Designing a minibinder against a lytic transglycosylase, one edit at a time

The target is a lytic transglycosylase from Pseudomonadota, possibly a single domain of it.

Target sequence: MSELIRYCKKWFIMKKIAIDPLSEAQALEMHVSGGSYTALVEGGDYPACFIECLLDTKMIGVGFLDVRGREYLTYQFRILSETQLFLSMATYREFDGEGDRVLSGDSYIFKENGELYIRHSHMSPHALEEAQSTFDPAGNYEAFPAFGDYSSLTKVER

Starting binder, a 78-residue minibinder: MWRLLSITQRGGIVRVRLRNPAGEVVVIDVPVKRRVSERKLRKLARNVRKLIKYDGVTPNRKFFLERLKSQIEALLAE

The two are predicted to dock like this:
Amino acid sequence: MSELIRYCKKWFIMKKIAIDPLSEAQALEMHVSGGSYTALVEGGDYPACFIECLLDTKMIGVGFLDVRGREYLTYQFRILSETQLFLSMATYREFDGEGDRVLSGDSYIFKENGELYIRHSHMSPHALEEAQSTFDPAGNYEAFPAFGDYSSLTKVER
Amino acid sequence: MWRLLSITQRGGIVRVRLRNPAGEVVVIDVPVKRRVSERKLRKLARNVRKLIKYDGVTPNRKFFLERLKSQIEALLAE
Repeated sequence: MSELIRYCKKWFIMKKIAIDPLSEAQALEMHVSGGSYTALVEGGDYPACFIECLLDTKMIGVGFLDVRGREYLTYQFRILSETQLFLSMATYREFDGEGDRVLSGDSYIFKENGELYIRHSHMSPHALEEAQSTFDPAGNYEAFPAFGDYSSLTKVER
Repeated sequence: MWRLLSITQRGGIVRVRLRNPAGEVVVIDVPVKRRVSERKLRKLARNVRKLIKYDGVTPNRKFFLERLKSQIEALLAE
């Protein structure tokens, strides 16, 4: 993908703005040293997604934003090694009306052993449904991304 | 569901106390450079409750807490 990417220290979810912009060189330094930074893939009025590279805690998070900057899909990848990630969670959110209030969510917890835990949450009133299933874990492995190339992590359909 | 129990300030630290879905109390401490006003603490509490509903559907405790702490830090830095 030849998408425009910006870098910052964190995405401010409530205000929908980038905090502490980083130059490409600064973000590269964090990437190679195992620090923390955020990559913003440009979209319309808001980034198409924000990628939280939390390398010191061995996680990469991806937040996908709708046209109102609301995070309708979140991925969590575990960093297994310097070369390999595993998609361990996908969480979908449904919002109430045009605002940022979450109405419900569907979460999928993927284990490397092929176990799948599914959770449906409803927020008003709070209710929770859980299920267990299985899946083929081979499709949840991804290469650790090269700096600036996050395309394997930002696939909405898997 | 996670719930906000309290937000207090003492000795240059803002302490956010939460109850997790298992009923356990979890504490997030954020150091601050200067005393945070009562108005800002009330605003923080409203935003934490929104973040809990926003991220509370996420079952991964470590991921949830890392994001929540990061967002609390952003709110206090304003």

The structures and binding effects described here are all computed, not measured, and would need experiments to confirm them.

1. The first design makes one edit to the start, p.Lys53Arg, in the binder's first helix. It is superior by the score and becomes the new parent. Lys53 makes only light contact with the target's Val102 and Met123. Arg53 lies against Arg101 and Met123, and its side chain hydrogen-bonds to the backbone of Val102 and to Ser124. It also sits close to the like charge of Arg101, a possible cost. Arginine's larger, hydrogen-bond-rich side chain probably suits this polar edge better than lysine's single amine.

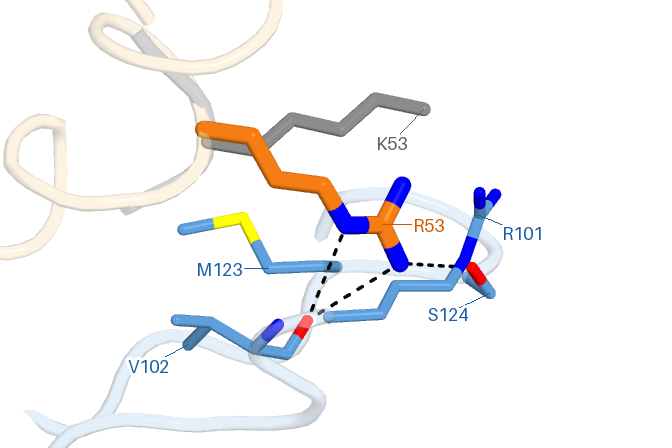
Close-up of p.Lys53Arg, with the old side chain in gray, the new one in orange and the target's Arg101, Val102, Met123 and Ser124 in blue. Throughout, dashed lines are the polar contacts of just the one model drawn; the text follows the consensus of the predictions, so the two can differ.

2. Next comes p.Glu73Ala, in the binder's second helix. The design is less likely to bind, by the model, so the parent stays. In the parent, Glu73 forms a salt bridge with the target's Lys10. Alanine has no charge and a very short side chain, leaving only a faint contact with that lysine. The likely reason for the drop is the loss of a negative charge facing a positive one.

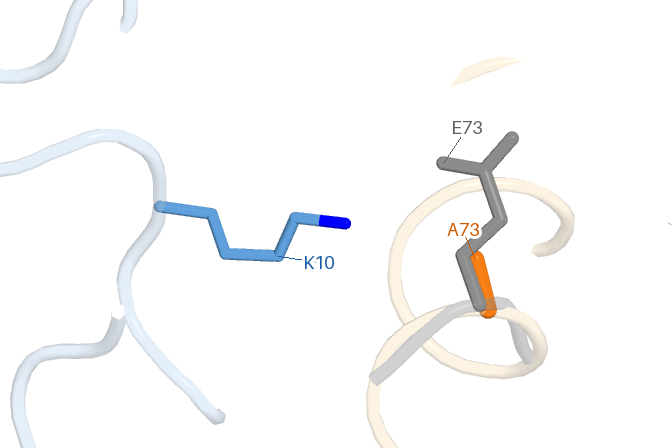
Close-up of p.Glu73Ala beside the target's Lys10.

3. The same position now receives a neutral residue of nearly the same size, p.Glu73Gln. Computed binding goes down, and the parent is kept. Gln73 still reaches the target's Lys10, but with a hydrogen bond in place of the salt bridge. Elsewhere, the binder's Pro59 loses its contact with Met89. Since size and hydrogen bonding are largely preserved, the missing negative charge is again the probable reason.

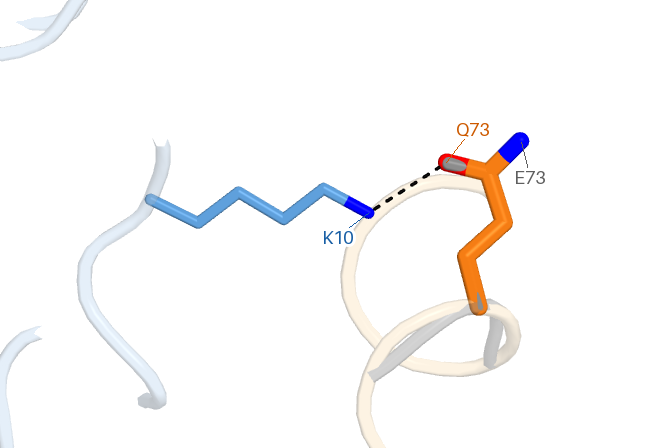
Close-up of p.Glu73Gln beside the target's Lys10.

4. This design replaces an aromatic residue late in the first helix with a branched aliphatic one, p.Tyr54Ile. It is inferior by the score and is not carried forward. Tyr54 lies against the target's Ile13, Glu71 and Phe95, its side chain hydrogen-bonds to the backbone of Glu71, and its own backbone hydrogen-bonds to Arg93. Ile54 keeps only the backbone bond to Arg93. The binder's Arg53 also loses its packing against Arg101. Isoleucine is greasy enough for Ile13 and Phe95, but it has neither the ring nor the hydroxyl, which probably accounts for the loss.

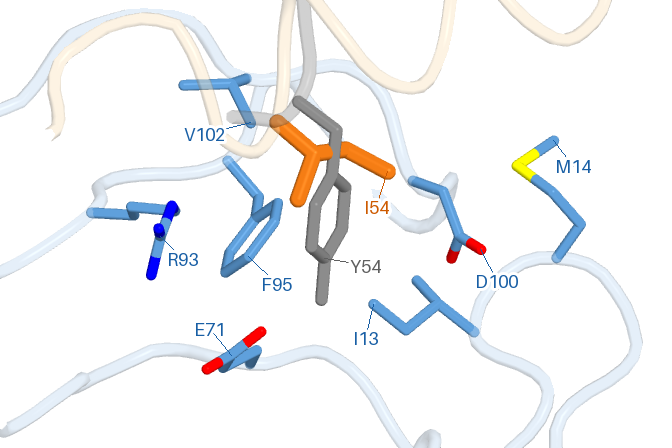
Close-up of p.Tyr54Ile, with the target's Ile13, Met14, Glu71, Arg93, Phe95, Asp100 and Val102.

5. A smaller aliphatic residue is tried at the same place, p.Tyr54Val. By the model, this design too is less likely to bind than the parent, which remains in place. Val54 keeps the backbone hydrogen bond to the target's Arg93 and gives up the side-chain contacts with Ile13, Glu71 and Phe95. Next door, Arg53 loses its hydrogen bonds to the backbone of Val102 and to Ser124. As with isoleucine, the likely shortfall is a side chain without tyrosine's aromatic surface or polar group.

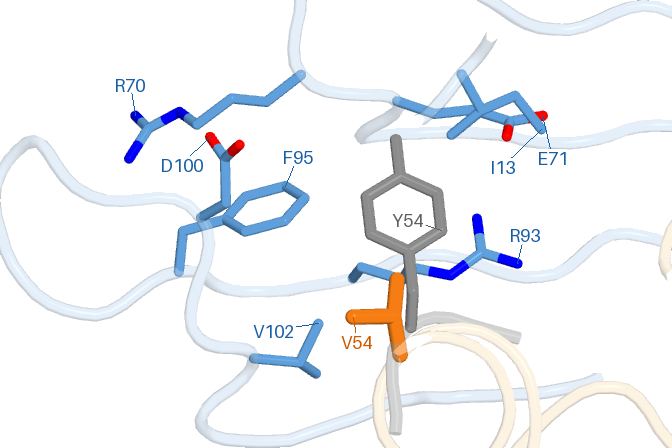
Close-up of p.Tyr54Val, with the target's Ile13, Arg70, Glu71, Arg93, Phe95, Asp100 and Val102.

6. In the second helix, p.Gln71Leu exchanges a polar side chain for a greasy one of similar size. Computed binding goes down by a large margin, and the parent is unchanged. Gln71 hydrogen-bonds through its side chain to the backbone of the target's Trp11 and Ile13, and also rests against Ile13. With leucine the model finds no reliable placement for the binder, so there are no new contacts to compare. Leucine cannot make those hydrogen bonds, and leaving backbone groups unpaired is a plausible reason for so large a drop.

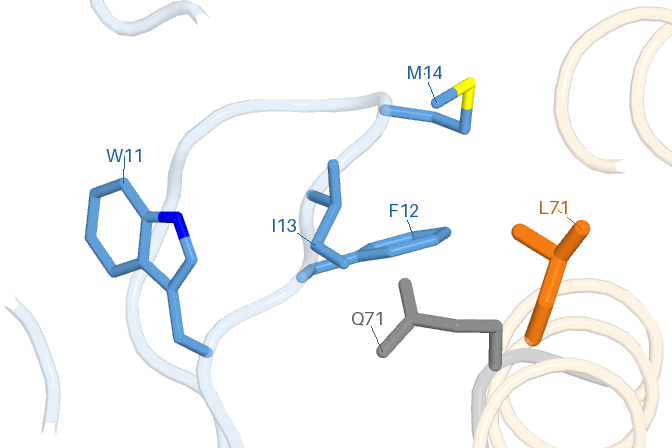
Close-up of p.Gln71Leu, with the target's Trp11, Phe12, Ile13 and Met14.

7. Two second-helix edits arrive together, p.Phe63Ile/p.Gln71Ala. The design is far inferior by the score, and the parent stands. In the parent, Phe63 covers the target's Met59, Gly61, Thr74, Gln76 and Met89, while Gln71 holds the backbone of Trp11 and Ile13. The pair removes an aromatic ring from one site and a hydrogen-bonding side chain from the other. Either loss could hurt, but the model again gives no dependable pose, and this design cannot divide the blame between them.

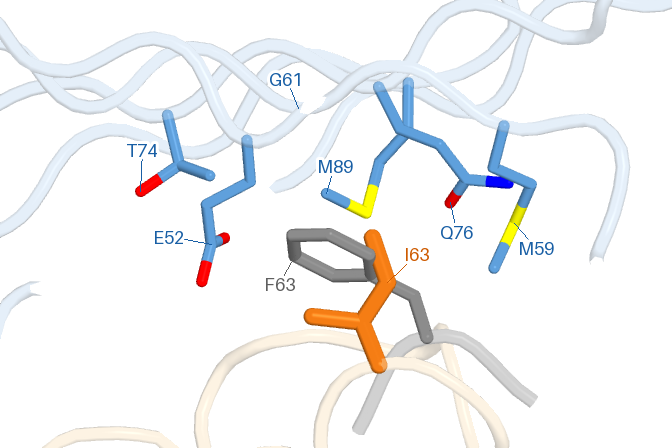
Close-up of p.Phe63Ile, from the design that also carries p.Gln71Ala, with the target's Glu52, Met59, Gly61, Thr74, Gln76 and Met89.

8. Also in the second helix, p.Arg67Tyr trades a long positive side chain for a neutral aromatic one. The design is much less likely to bind, by the model, and is dropped in favor of the parent. Arg67 forms salt bridges with the target's Glu52 and Glu71 and packs against Ile13 and Phe50, despite the nearby like charge of Arg93. No trustworthy arrangement emerges with tyrosine. Tyrosine could offer greasy surface to Ile13 and Phe50, but it has no positive charge for the two glutamates, which is the probable problem.

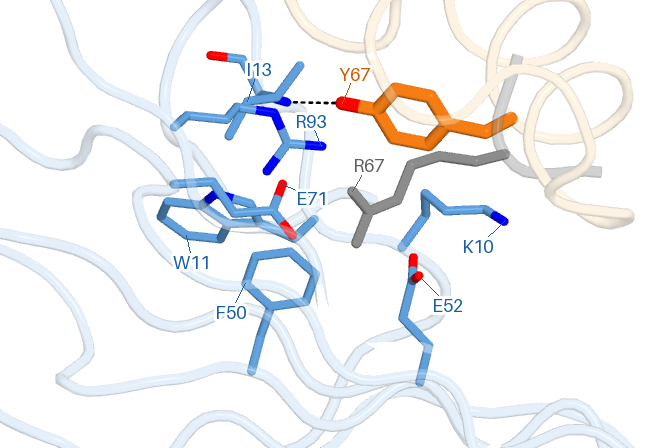
Close-up of p.Arg67Tyr, with the target's Lys10, Trp11, Ile13, Phe50, Glu52, Glu71 and Arg93.

9. One position earlier in the helix, p.Glu66Arg reverses a charge. Computed binding goes up, and this design becomes the parent. Glu66 rests against the target's Met59 and has no polar partner. Arg66 keeps that contact, adds Leu54 and forms a salt bridge with Asp56. Taking a negative charge away from the neighborhood of an aspartate probably helps, though the edit changes size and charge together.

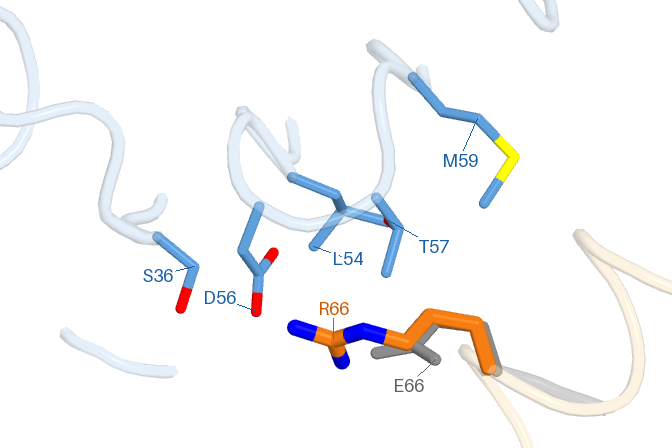
Close-up of p.Glu66Arg, with the target's Ser36, Leu54, Asp56, Thr57 and Met59.

10. Phe63 is now edited by itself, to another greasy residue, p.Phe63Leu. The design is inferior by the score, so the parent is retained. Where Phe63 covers the target's Met59, Gly61, Thr74, Gln76 and Met89, Leu63 touches only Met59 and Gln76. Nearby, Arg66 loses its contact with Met59, and Arg67 exchanges packing on Ile13 for packing on Glu52. Leucine is hydrophobic but smaller and not aromatic, so it probably fills this patch less well.

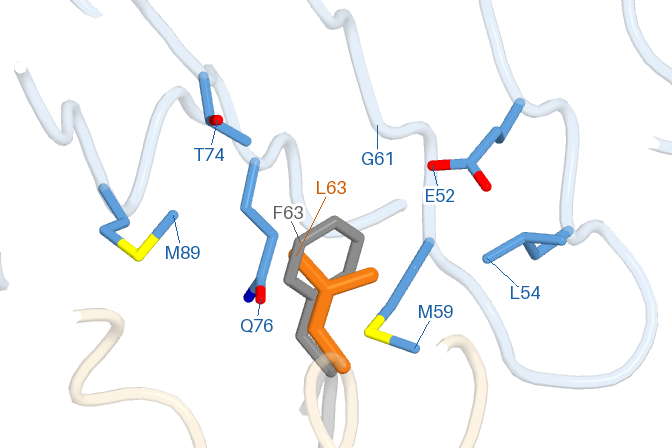
Close-up of p.Phe63Leu, with the target's Glu52, Leu54, Met59, Gly61, Thr74, Gln76 and Met89.

11. Two first-helix edits are made together, p.Lys50Ile/p.Asp55Leu, each replacing a charged residue with a greasy one. Computed binding goes up by a large margin, and the design is the new parent. Lys50 already lies along the target's Met14, and Ile50 does the same without a charge. Asp55 has no lasting contact in the parent, whereas Leu55 packs against Ile13. The binder's Leu51 also gains Ile13, and Asn60 gains packing on Gln76, while Arg67 loses its packing on Ile13 and Phe50. Greasy side chains probably suit Met14 and Ile13 better than charged ones, but the edits came as a pair and their shares are unknown.

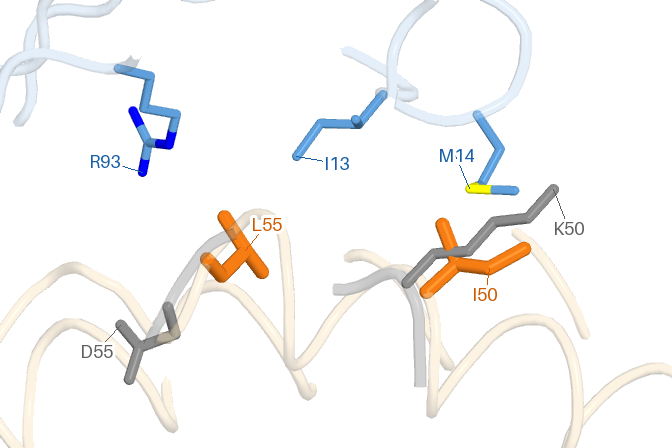
Close-up of p.Lys50Ile/p.Asp55Leu, with the target's Ile13, Met14 and Arg93.

12. A small edit in the second helix follows, p.Ser70Ala, which removes a hydroxyl. The design is less likely to bind, by the model, and the parent is kept. Ser70 hydrogen-bonds to the target's Lys10 through its backbone, and Ala70 keeps that bond while also packing on the lysine. Farther away, Met1 loses its contacts with Met123 and His126, but Tyr54, Thr58 and Asn60 each gain one. The contacts at this position do not explain the drop.

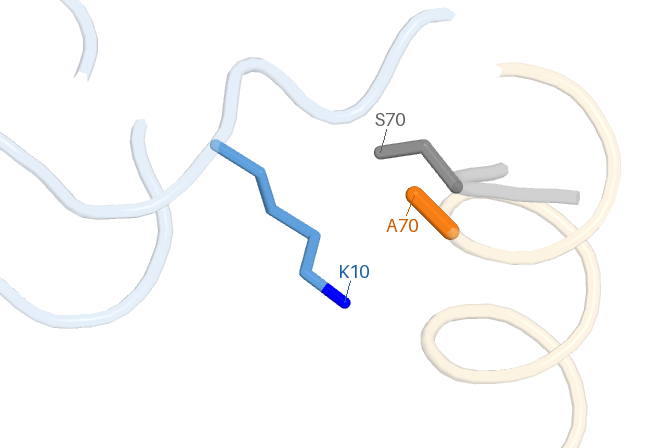
Close-up of p.Ser70Ala beside the target's Lys10.

13. Glu73 is shortened but keeps its charge in p.Glu73Asp. The score is about level with the parent's, so the parent stays. Asp73 is shorter and has only a faint contact with the target's Lys10 in place of the salt bridge, and the binder's Asn47 loses its packing on Met14. The neutral alanine and glutamine both did worse here. Together, the three suggest that a negative charge near Lys10 matters more than a close salt bridge.

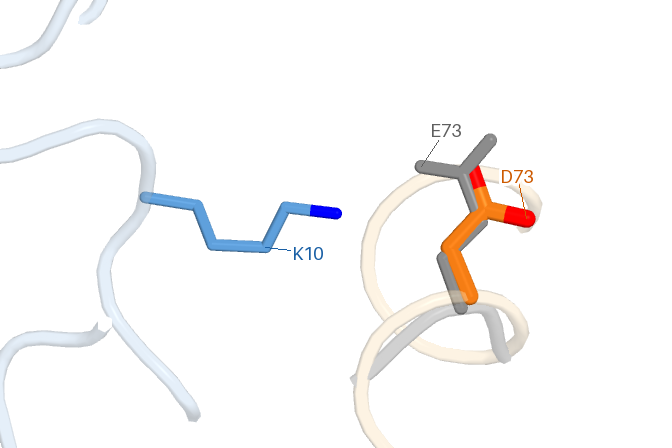
Close-up of p.Glu73Asp beside the target's Lys10.

14. With p.Arg66Ile, the arginine gained earlier in the second helix gives way to a greasy residue. Predicted binding hardly moves, and the parent is not replaced. Arg66 packs on the target's Leu54 and Met59 and pairs with Asp56. Ile66 gives up the salt bridge and sits on Thr57 and Met59. The salt bridge therefore does not look essential. Both residues avoid placing a negative charge near Asp56, and both can cover Met59.

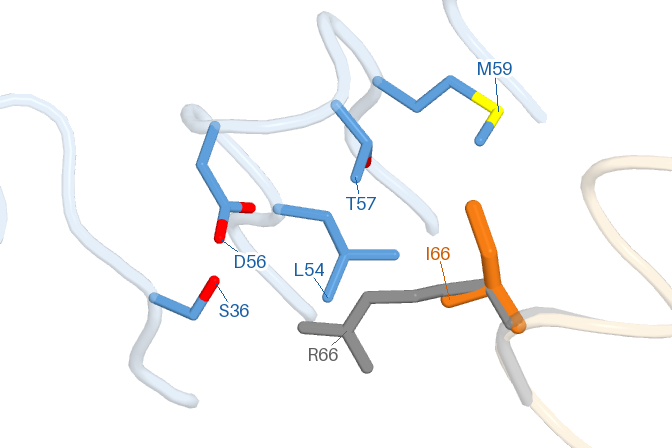
Close-up of p.Arg66Ile, with the target's Ser36, Leu54, Asp56, Thr57 and Met59.

15. Near the end of the second helix, p.Ala74Glu puts a charged side chain where a small one sat. It is inferior by the score, and the parent carries on. Ala74 packs on the target's Phe12. Glu74 touches Lys10, Phe12 and Ile19 and even forms a salt bridge with Lys10, yet Met1 loses its contacts with Met123 and His126. More contacts do not bring a better prediction here. One possible reason is the cost of setting a charge against greasy Phe12 and Ile19.

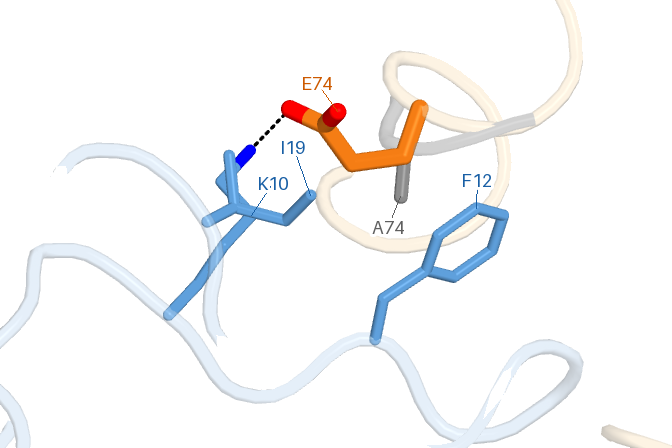
Close-up of p.Ala74Glu, with the target's Lys10, Phe12 and Ile19.

16. At the start of the second helix, p.Lys62Ile swaps a charged residue for a greasy one. By the model, the design is about as likely to bind as the parent, which is kept. Both Lys62 and Ile62 pack on the target's Met59. Around them, Arg66 gains a hydrogen bond to Thr57 but loses Met59, Leu51 loses Ile13, and Asn60 loses its hydrogen bond to Gln76. The unchanged contact with Met59 fits the level result, and lysine's charge seems to have no vital partner.

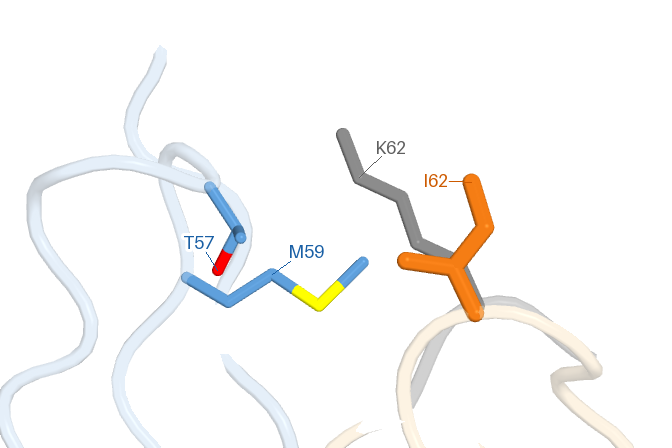
Close-up of p.Lys62Ile, with the target's Thr57 and Met59.

17. Two distant positions change at once in p.Val57Leu/p.Glu78Ser, one in the loop between the helices and one at the binder's tail. Computed binding stays about where it was, so the parent remains. Leu57 keeps the backbone hydrogen bond to the target's Ser107 and the packing on Arg93, Gly105 and Met123, losing only Thr91. Ser78 gives up the salt bridge with Lys15 and nearly all contact with Phe12. The tail's salt bridge may add little, but a small gain at one site could hide a small loss at the other.

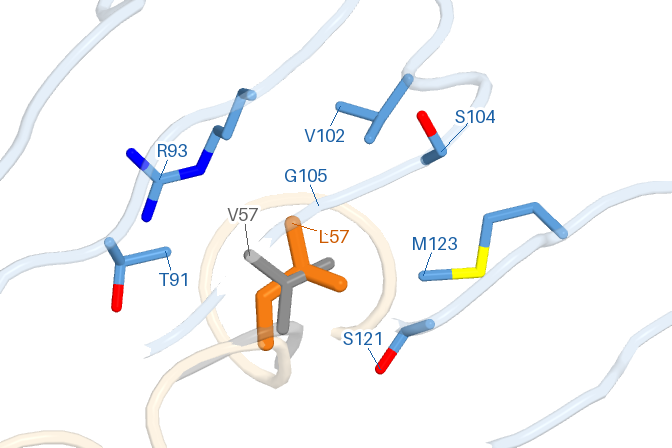
Close-up of p.Val57Leu, from the design that also carries p.Glu78Ser, with the target's Thr91, Arg93, Val102, Ser104, Gly105, Ser121 and Met123.

18. At the binder's first residue, p.Met1Arg replaces a greasy side chain with a positive one. The result is level with the parent, which is not replaced. Met1 packs on the target's Met123 and His126, while Arg1 keeps only His126. This flexible end probably contributes little, as losing one of its contacts leaves the prediction almost unmoved.

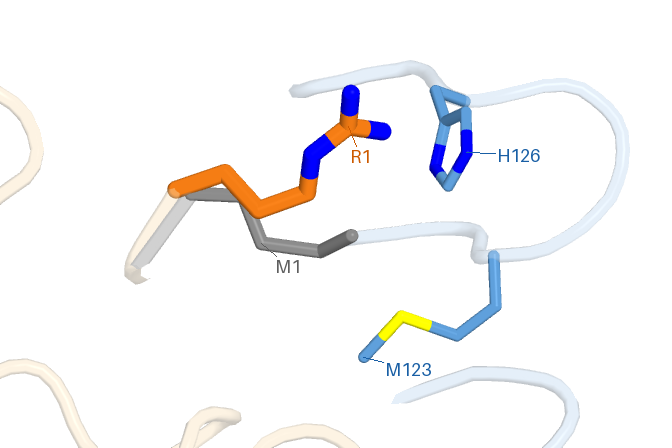
Close-up of p.Met1Arg, with the target's Met123 and His126.

The best design overall is the parent set by p.Lys50Ile/p.Asp55Leu. It carries four edits relative to the start, p.Lys50Ile/p.Lys53Arg/p.Asp55Leu/p.Glu66Arg, and is far superior to it by the score.

Best design: MWRLLSITQRGGIVRVRLRNPAGEVVVIDVPVKRRVSERKLRKLARNVRILIRYLGVTPNRKFFLRRLKSQIEALLAE

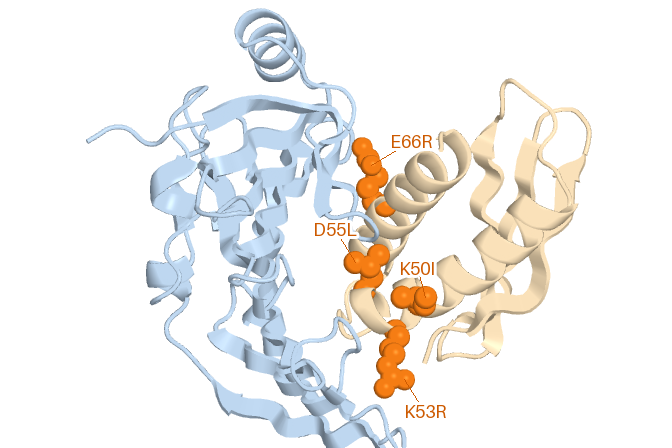
The whole complex, with the target in pale blue, the binder in pale orange and the four changed side chains as orange spheres.

What does this target want from a binder? The predictions favor a greasy first helix over the target's Ile13 and Met14, with Ile50 and Leu55 in place of charged residues, though those two were tested only as a pair. Position 54 calls for tyrosine, since neither isoleucine nor valine replaces its ring and hydroxyl. At position 53, arginine is favored over lysine beside Val102 and Ser124.

On the second helix, position 63 needs a large aromatic side chain over Met59, Gly61, Thr74, Gln76 and Met89. Leucine alone falls short there, and isoleucine failed only in company with another edit. Position 71 appears to need a side chain that can hydrogen-bond to the backbone of Trp11 and Ile13, as glutamine does. Position 67 favors a positive charge facing Glu52 and Glu71, and position 73 a negative one near Lys10, where aspartate does about as well as glutamate. At position 66, arginine is favored over glutamate, and isoleucine matches arginine.

The things to avoid are a greasy residue where the target's backbone needs a polar partner, a neutral one where its charges need an opposite, and a glutamate at position 74 against Phe12. Serine is favored over alanine at position 70, for reasons the contacts leave open. Positions 1 and 62 tolerate the changes tried, and so, as a pair, do 57 and 78, so they look like freer places to vary.